Engineer: The target is a MazF family transcriptional regulator from Pseudonocardiales: MSTPAGRVQYGQVWVSRDEVMGPMNYLVVSSDAYNDAFGDRRIIAVEVDSRAVYEGTYREPIIDAGTAMLDRIVWVARSALQEQVAELHPHRHAAVAEQLRELIGN

The starting binder is an antibody Fv: VH: QVQLVQSGAEVKKPGSSVKVSCKASGGSGIIFRISWVRQAPGQGLEYLGYIGLKNDFTNYNEKFKGRVTITADKSTSTAYMELSSLRSEDTAVYYCARLGNGGGSGEQGKGVWGQGTMVTVSS VL: DVVMTQSPLSLPVTLGQPASISCRSSQSLVNFYGDIFLNWFQQRPGQSPRRLIYKASNRASGVPDRFSGSGSGTDFTLKISRVEAEDVGVYYCMQNLRLPPTFGQGTKLEIK

Modelled complex:
């Protein structure tokens, strides 16, 4: 049982470790306001492909973590996120948020 | 690029403790994790533990649980490994390293290891 | 803990000839998404280890292309296509899928 590592913020990459699935990286995409209000229980994230760093449509490279797959949106229990292992570069925050908005709705 | 610089060699008596430092410097990237590995003379590599620098998450090799303490000072980007109740079998070179979880693709796979700290435990 | 077993433990090789080192794990090193958590390190005499291969087959920056890695699941291989004098040293595989990370016993490569 891991101790929660604190409050998460938009743009952070956290690792989740599972006995069956192994380590998986998640980029937090829920807003700081959401994380402040609800982040002790649930986080909205995207999956990160840890195999390689590359770019493409809805593919955001993150140094030291892999490639965030912006169309792989998930709801993750806060308790499943073990530790922060990387971050989205601050200059990319707005661009990633815009791409996520383009994916959701019409 | 990031470099890991360790504190100098130490000679210790059995029953005492040693604390080795590892300072991360250089490069523009943030260091998220420092691991500790030791190597006794003529022997292989043995993992001791790691610390996640952002949230002080630690993992220890069960073999050393109770004797190893890993801490960090985030303001100086320095990790520390303390080994207590020293025995002659603890004589080894102690390394800090970035071993990663495999997600270090952005580092282009460069192994970042400190220069090593020789700890000699003798009467 | 995941046990890592290397073979051979001692590898004398003639300069210019190929070398092959095997590493087997007691559990699969592939996560649910197919990422592989197997690394190879080289330690030259008197030096700190350096990473050669990550994710089973990717060469680290600055590693010559005569080094290659392959494998998935539990069986992995490091190959050197033509051994040079600077390749003398000990080679370790390491898994970092499960905590704690664990190393193989090491393979000492020597020139005949």
């Amino acid at each position: 049982m891991s101790t929660p590592a604190g409050r998460v913020q938009y743009g952070q990459v956290w690792v989740s470790r599972d006995e069956v699935m192994g380590p998986m990286n998640y980029l937090v995409v829920s807003s700081d306001a959401y994380n402040d209000a609800f982040g002790d229980r649930r986080i909205i994230a995207v999956e990160v492909d840890s195999r390689a760093v590359y770019e493409g449509t809805y593919r955001e490279p993150i140094i030291d973590a892999g490639t965030a797959m912006l169309d792989r949106i998930v709801w993750v229990a806060r308790s499943a996120l073990q530790e922060q292992v990387a971050e989205l570069h601050p200059h990319r925050h707005a661009a990633v948020a815009e791409q996520l908005r383009e994916l959701i709705g019409n | 690029q990031v470099q890991l610089v360790q504190s100098g060699a130490e000679v210790k008596k059995p029953g005492s403790s040693v604390k080795v430092s590892c300072k991360a410097s250089g490069g523009s990237g943030i260091i998220f994790r420092i691991s500790w590995v030791r190597q006794a003379p003529g022997q292989g590599l043995e993992y001791l533990g790691y610390i996640g620098l952002k949230n002080d998450f630690t993992n220890y090799n069960e073999k050393f649980k109770g004797r190893v303490t890993i801490t960090a000072d985030k303001s100086t980007s320095t990790a520390y490994m303390e080994l207590s109740s020293l025995r002659s079998e603890d004589t080894a070179v102690y390394y800090c390293a970035r071993l990663g979880n495999g997600g270090g693709s952005g580092e282009q796979g460069k192994g970042v290891w400190g220069q090593g700290t020789m700890v000699t435990v003798s009467s | 803990d995941v046990v890592m077993t290397q073979s051979p433990l001692s590898l004398p090789v003639t300069l210019g000839q190929p070398a092959s080192i095997s590493c087997r794990s007691s559990q699969s090193l592939v996560n649910f998404y197919g990422d592989i958590f197997l690394n190879w390190f080289q330690q030259r005499p008197g030096q700190s280890p350096r990473r050669l291969i990550y994710k089973a087959s990717n060469r680290a920056s600055g590693v010559p292309d005569r080094f290659s890695g392959s494998g998935s699941g539990t069986d992995f291989t490091l190959k050197i296509s033509r051994v040079e004098a600077e390749d003398v040293g000990v080679y370790y595989c390491m898994q970092n899928l499960r905590l704690p990370p664990t190393f193989g016993q090491g393979t000492k490569l020597e020139i005949k």

Where do they meet?

Analyst: With each chain numbered sequentially, the light chain covers target Arg17 to Met24 and the region around target Ser50. The heavy chain mainly meets the target strand from Gln82 to Ala86. All structures and binding effects here are computed, not measured.

Engineer: What does the first step, light Y33W, do?

Analyst: It is predicted to strengthen binding and becomes the current lead. Tyrosine lies against target Met24 and hydrogen-bonds to Glu47. Tryptophan gives up that bond but spreads onto target Val48, Asp49 and Arg51, bonding to the Val48 backbone and, through its own backbone, to Arg51. The larger ring probably fills this surface better.

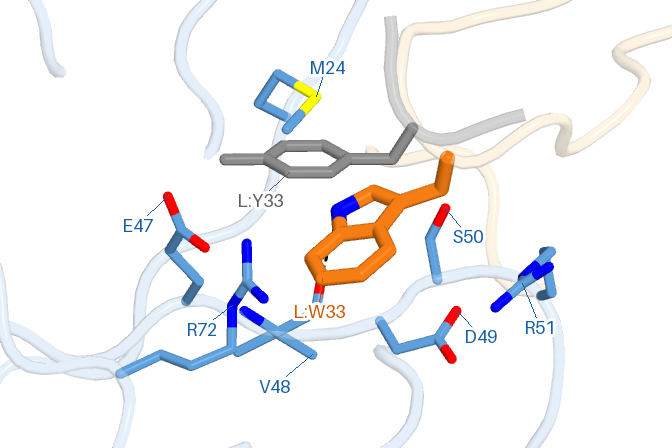
Light Y33W near target Met24, Val48 and Arg51, with the old side chain gray, the new one orange and target residues blue. These views use one predicted model apiece and draw its polar contacts as dashes; the text follows the consensus of the predictions, so the two can differ.

Engineer: And light W33Y with light K55H?

Analyst: The modelled interface deteriorates, so neither is kept. Histidine retains lysine's bond to the target Ser50 backbone and adds contact with Arg51, but tyrosine loses tryptophan's broad coverage. This step cannot separate their effects.

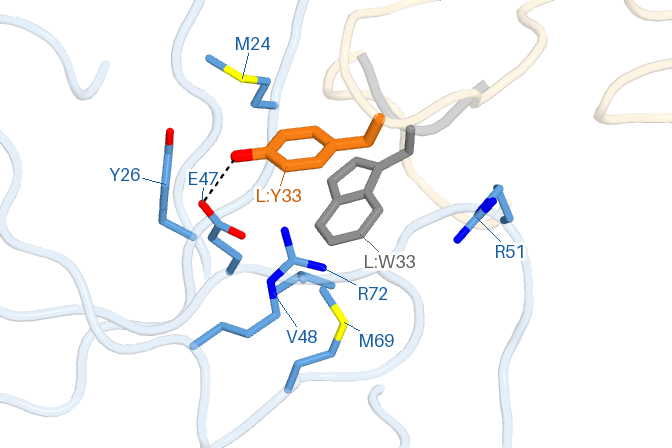
Light W33Y near target Met24, Glu47 and Arg51.

Engineer: How does heavy F32V fare?

Analyst: It is computed to be strongly unfavorable and is dropped. Phenylalanine lies along target Gln84 to Glu87. Valine may be too short to cover that stretch, though the variant has no reliable pose to inspect.

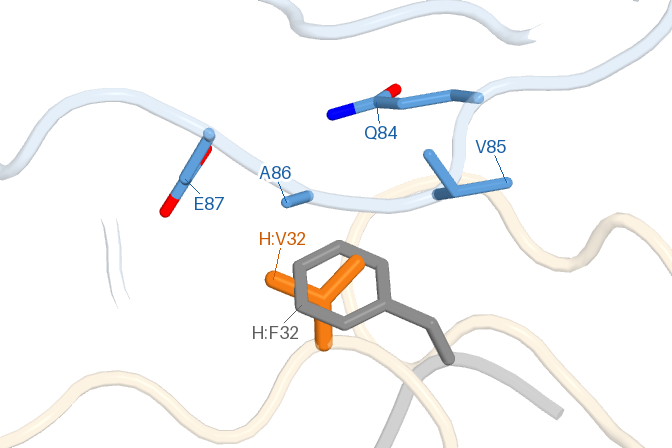
Heavy F32V beside target Gln84 to Glu87.

Engineer: What about light F32Y?

Analyst: The modelled interface improves, making this the current lead. Both rings touch target Met21 and Met24, and the backbone bond to Met21 persists. The added hydroxyl hydrogen-bonds to target Arg72, which likely explains the gain.

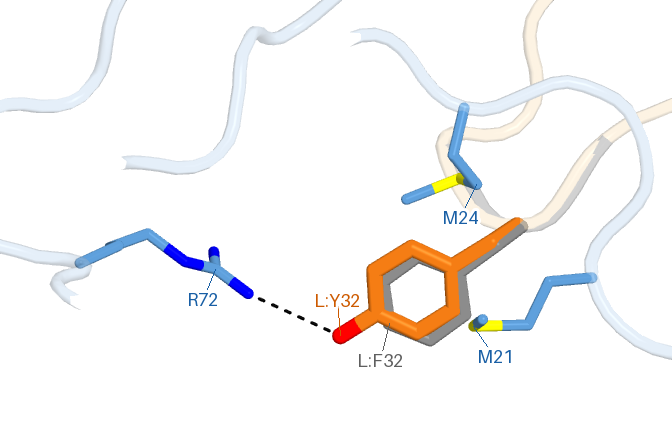
Light F32Y with target Met21, Met24 and Arg72.

Engineer: And light R98K?

Analyst: It is predicted to be neutral, and the current lead stays. Arginine bonds to the target Glu19 backbone, whereas lysine only grazes that residue. That bond seems to contribute little.

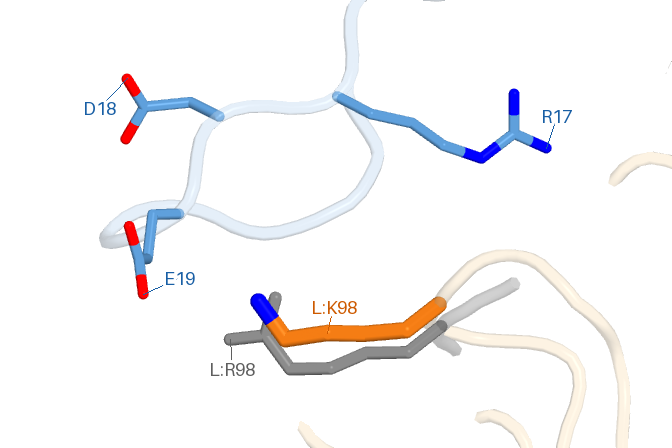
Light R98K beside target Arg17, Asp18 and Glu19.

Engineer: What does light W33Y do by itself?

Analyst: It is predicted to weaken binding, so tryptophan remains. Tyrosine bonds to target Glu47 and touches Met69, but loses Val48, Asp49 and Arg72. The Glu47 bond apparently cannot replace the wider packing and the bond to the Val48 backbone.

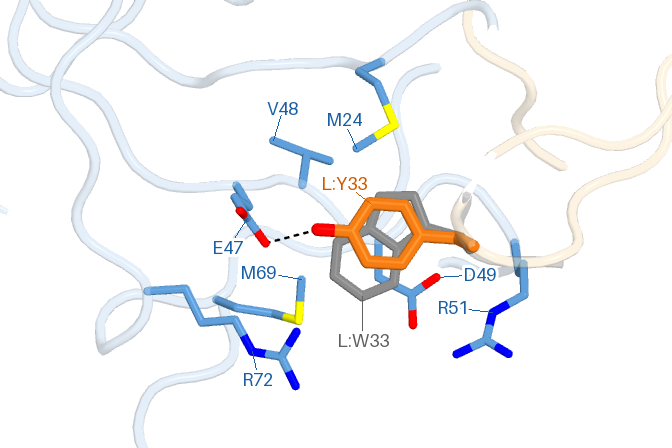
Light W33Y among target Glu47, Val48, Asp49 and Arg72.

Engineer: How about heavy F57M with light Y32E?

Analyst: The pair is predicted to be highly deleterious and is discarded. In the current lead, heavy Phe57 rests on target Gln82 and Glu83, while light Tyr32 meets target Met21, Met24 and Arg72. Removing both rings may cost packing, but the variant's placement is uncertain and neither mutation can be blamed alone.

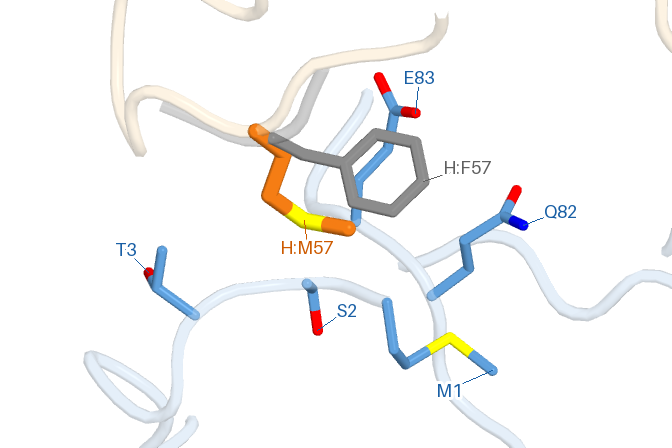
Heavy F57M, laid onto the earlier design's pose, near target Gln82 and Glu83.

Engineer: What comes of heavy S105R with light D35L?

Analyst: The modelled interface deteriorates sharply, and the current lead stands. Heavy Ser105 and light Asp35 both hydrogen-bond to target Ser50. Leucine's side chain cannot do so, and arginine may bring unwelcome bulk and charge near target Arg51. Without a dependable pose, both explanations are conjecture.

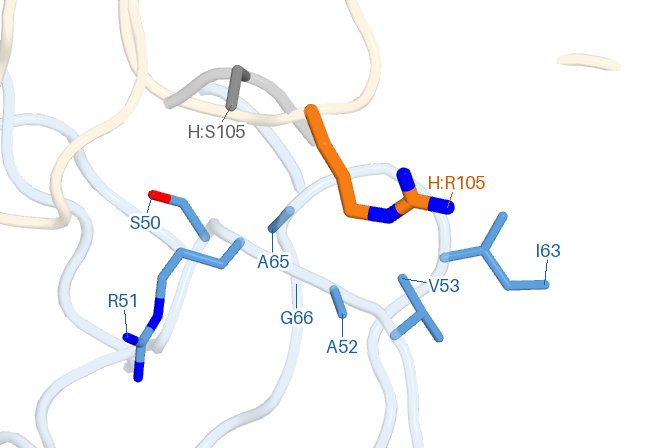
Heavy S105R near target Ser50, Arg51 and Ala65.

Engineer: And light N31F with light Y32W?

Analyst: Together they are computed to be very unfavorable, so both are dropped. Light Asn31 sits against target Gly22 and bonds to Ser50 and the Pro23 backbone. A phenyl ring cannot make those bonds, and tryptophan lacks the hydroxyl that reaches target Arg72. Either loss could matter, but the new contacts are unresolved.

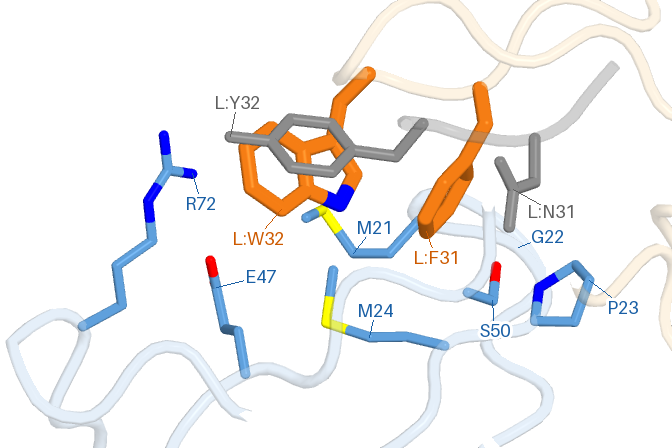
Light N31F and Y32W near target Pro23, Ser50 and Arg72.

Engineer: What happens with light N31D?

Analyst: It is predicted to weaken binding greatly, and asparagine stays. No trustworthy pose emerges. Aspartate is similar in size, but it is charged and cannot donate hydrogen bonds as the amide does. That suggests the site by target Pro23 and Ser50 needs a neutral donor.

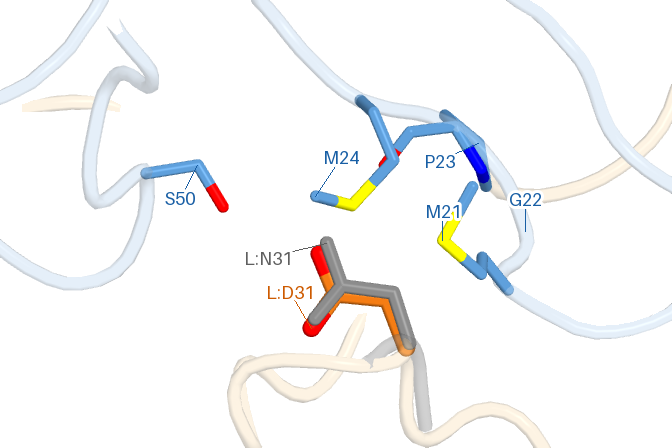
Light N31D, laid onto the earlier design's pose, near target Gly22, Pro23 and Ser50.

Engineer: How does light W33I do?

Analyst: This mutation is predicted to be deleterious and is not kept. Isoleucine touches target Asp49, Ser50 and Arg51, but loses tryptophan's contacts with Met24, Glu47, Val48 and Arg72. Hydrophobicity alone seems insufficient without the broad ring and its NH donor.

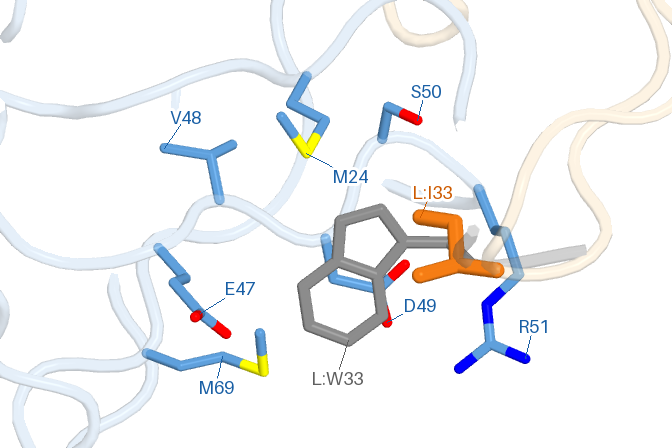
Light W33I among target Met24, Val48, Asp49 and Arg51.

Engineer: What about heavy S105T with heavy E107Y?

Analyst: The modelled interface is about as good as before, so the current lead is unchanged. Threonine loses serine's bond to the target Ser50 backbone. Tyrosine settles against target Asp64, which glutamate hardly reaches, and heavy Tyr50 gains a bond to target Gln82. These changes may cancel, or each may matter little.

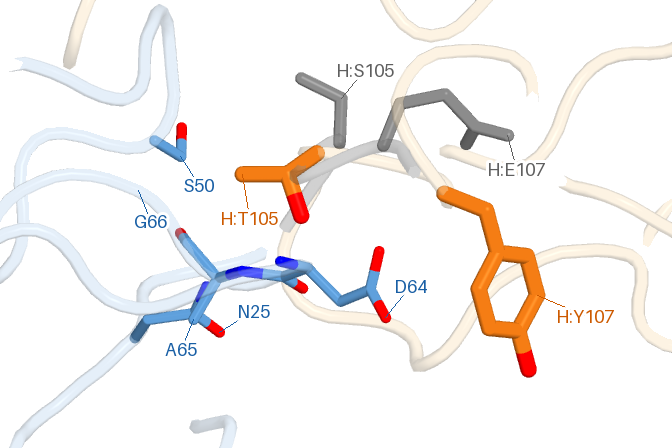
Heavy S105T and E107Y near target Ser50 and Asp64.

Engineer: And light Y32W alone?

Analyst: It is computed to be unfavorable, and tyrosine is retained. Tryptophan keeps the contacts with target Met21 and Met24 but, like phenylalanine, makes no bond to Arg72. The setback is smaller than with light N31F included, implying that N31F adds harm in that pair.

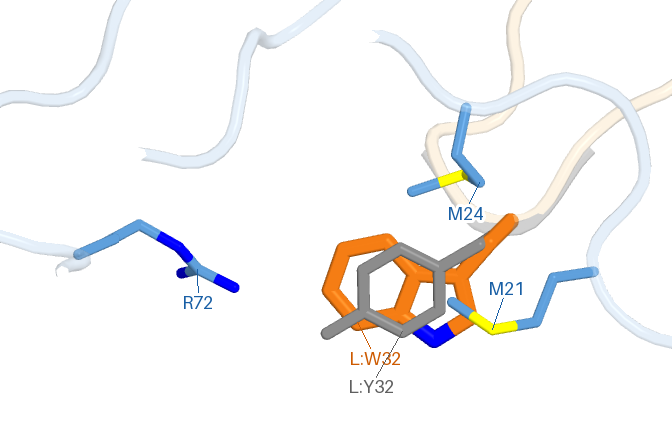
Light Y32W with target Met21, Met24 and Arg72.

Engineer: What do heavy Q108P and light L97F do?

Analyst: They are predicted to be beneficial, and both enter the current lead. Phenylalanine keeps leucine's backbone bond to target Arg17 and its contact with Pro23, and extends onto Gly22. Proline just brushes target Asp64, while glutamine has no stable contact. Heavy Tyr50 also gains a bond to target Gln82. Wider packing or a stiffer heavy loop could help, but neither mutation is tested alone.

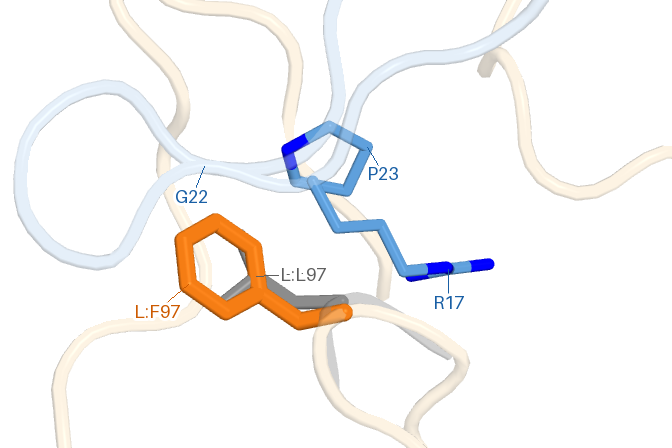
Light L97F beside target Arg17, Gly22 and Pro23.

Engineer: How about heavy G52I?

Analyst: The modelled interface deteriorates, so glycine stays. Isoleucine presses against target Glu83, which glycine scarcely meets, and nearby contacts shift. Heavy Tyr50 loses its bond to target Gln82, heavy Asn55 leaves target Trp14, and heavy Lys54 trades target Gln84 for a salt bridge with Glu87. Although heavy Asn101 gains a bond to target Asp64, the added bulk seems to disturb more than it contributes.

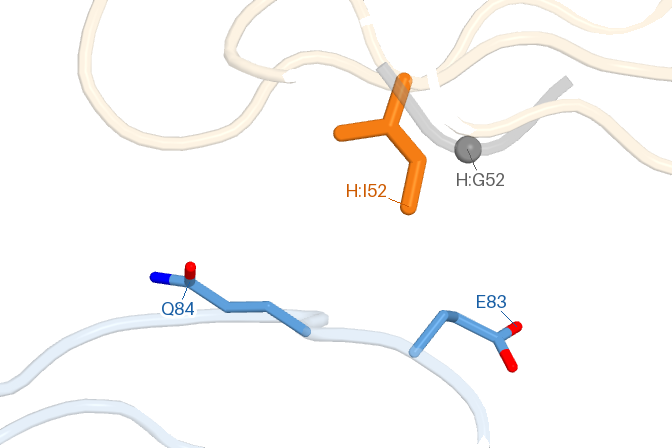
Heavy G52I beside target Glu83 and Gln84.

Engineer: Which design comes out best overall?

Analyst: The one carrying light F32Y, Y33W and L97F with heavy Q108P. Its modelled interface is confidently placed and far better than the starting one. Its sequence is: VH: QVQLVQSGAEVKKPGSSVKVSCKASGGSGIIFRISWVRQAPGQGLEYLGYIGLKNDFTNYNEKFKGRVTITADKSTSTAYMELSSLRSEDTAVYYCARLGNGGGSGEPGKGVWGQGTMVTVSS VL: DVVMTQSPLSLPVTLGQPASISCRSSQSLVNYWGDIFLNWFQQRPGQSPRRLIYKASNRASGVPDRFSGSGSGTDFTLKISRVEAEDVGVYYCMQNFRLPPTFGQGTKLEIK

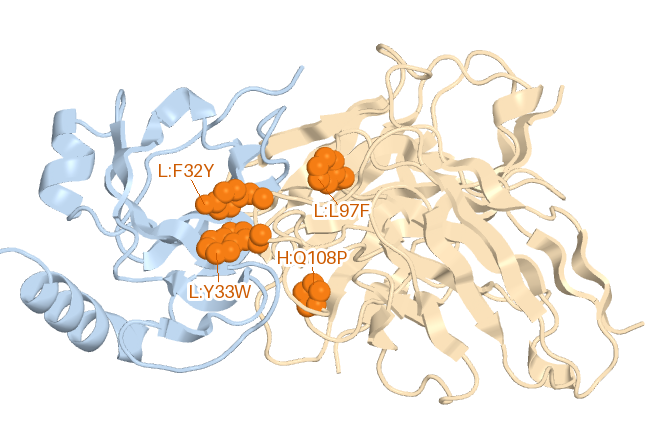
The whole final complex, with the target pale blue, the binder pale orange and side chains that differ from the start as orange spheres.

Engineer: So what does this target want from a binder?

Analyst: On the light chain, the predictions favor side chains that both pack and hydrogen-bond: a small neutral amide at 31 for target Pro23 and Ser50, tyrosine at 32 for target Met21, Met24 and Arg72, and tryptophan at 33 for the surface around target Val48. On the heavy chain, they favor phenylalanine at 32 along target Gln84 to Ala86. Glycine at heavy 52 appears to leave room near target Glu83, which forms a salt bridge with heavy Arg33 and a hydrogen bond with heavy Tyr50. Light Phe97 and heavy Pro108 are supported as a pair.

Light 98 tolerates lysine, and heavy 105 and 107 accept threonine and tyrosine together. The predictions disfavor shrinking heavy Phe32 or light Trp33, putting aspartate at light 31, removing the hydroxyl at light 32, or crowding heavy 52. They also argue against jointly replacing heavy Ser105 and light Asp35, the small polar partners of target Ser50, with arginine and leucine.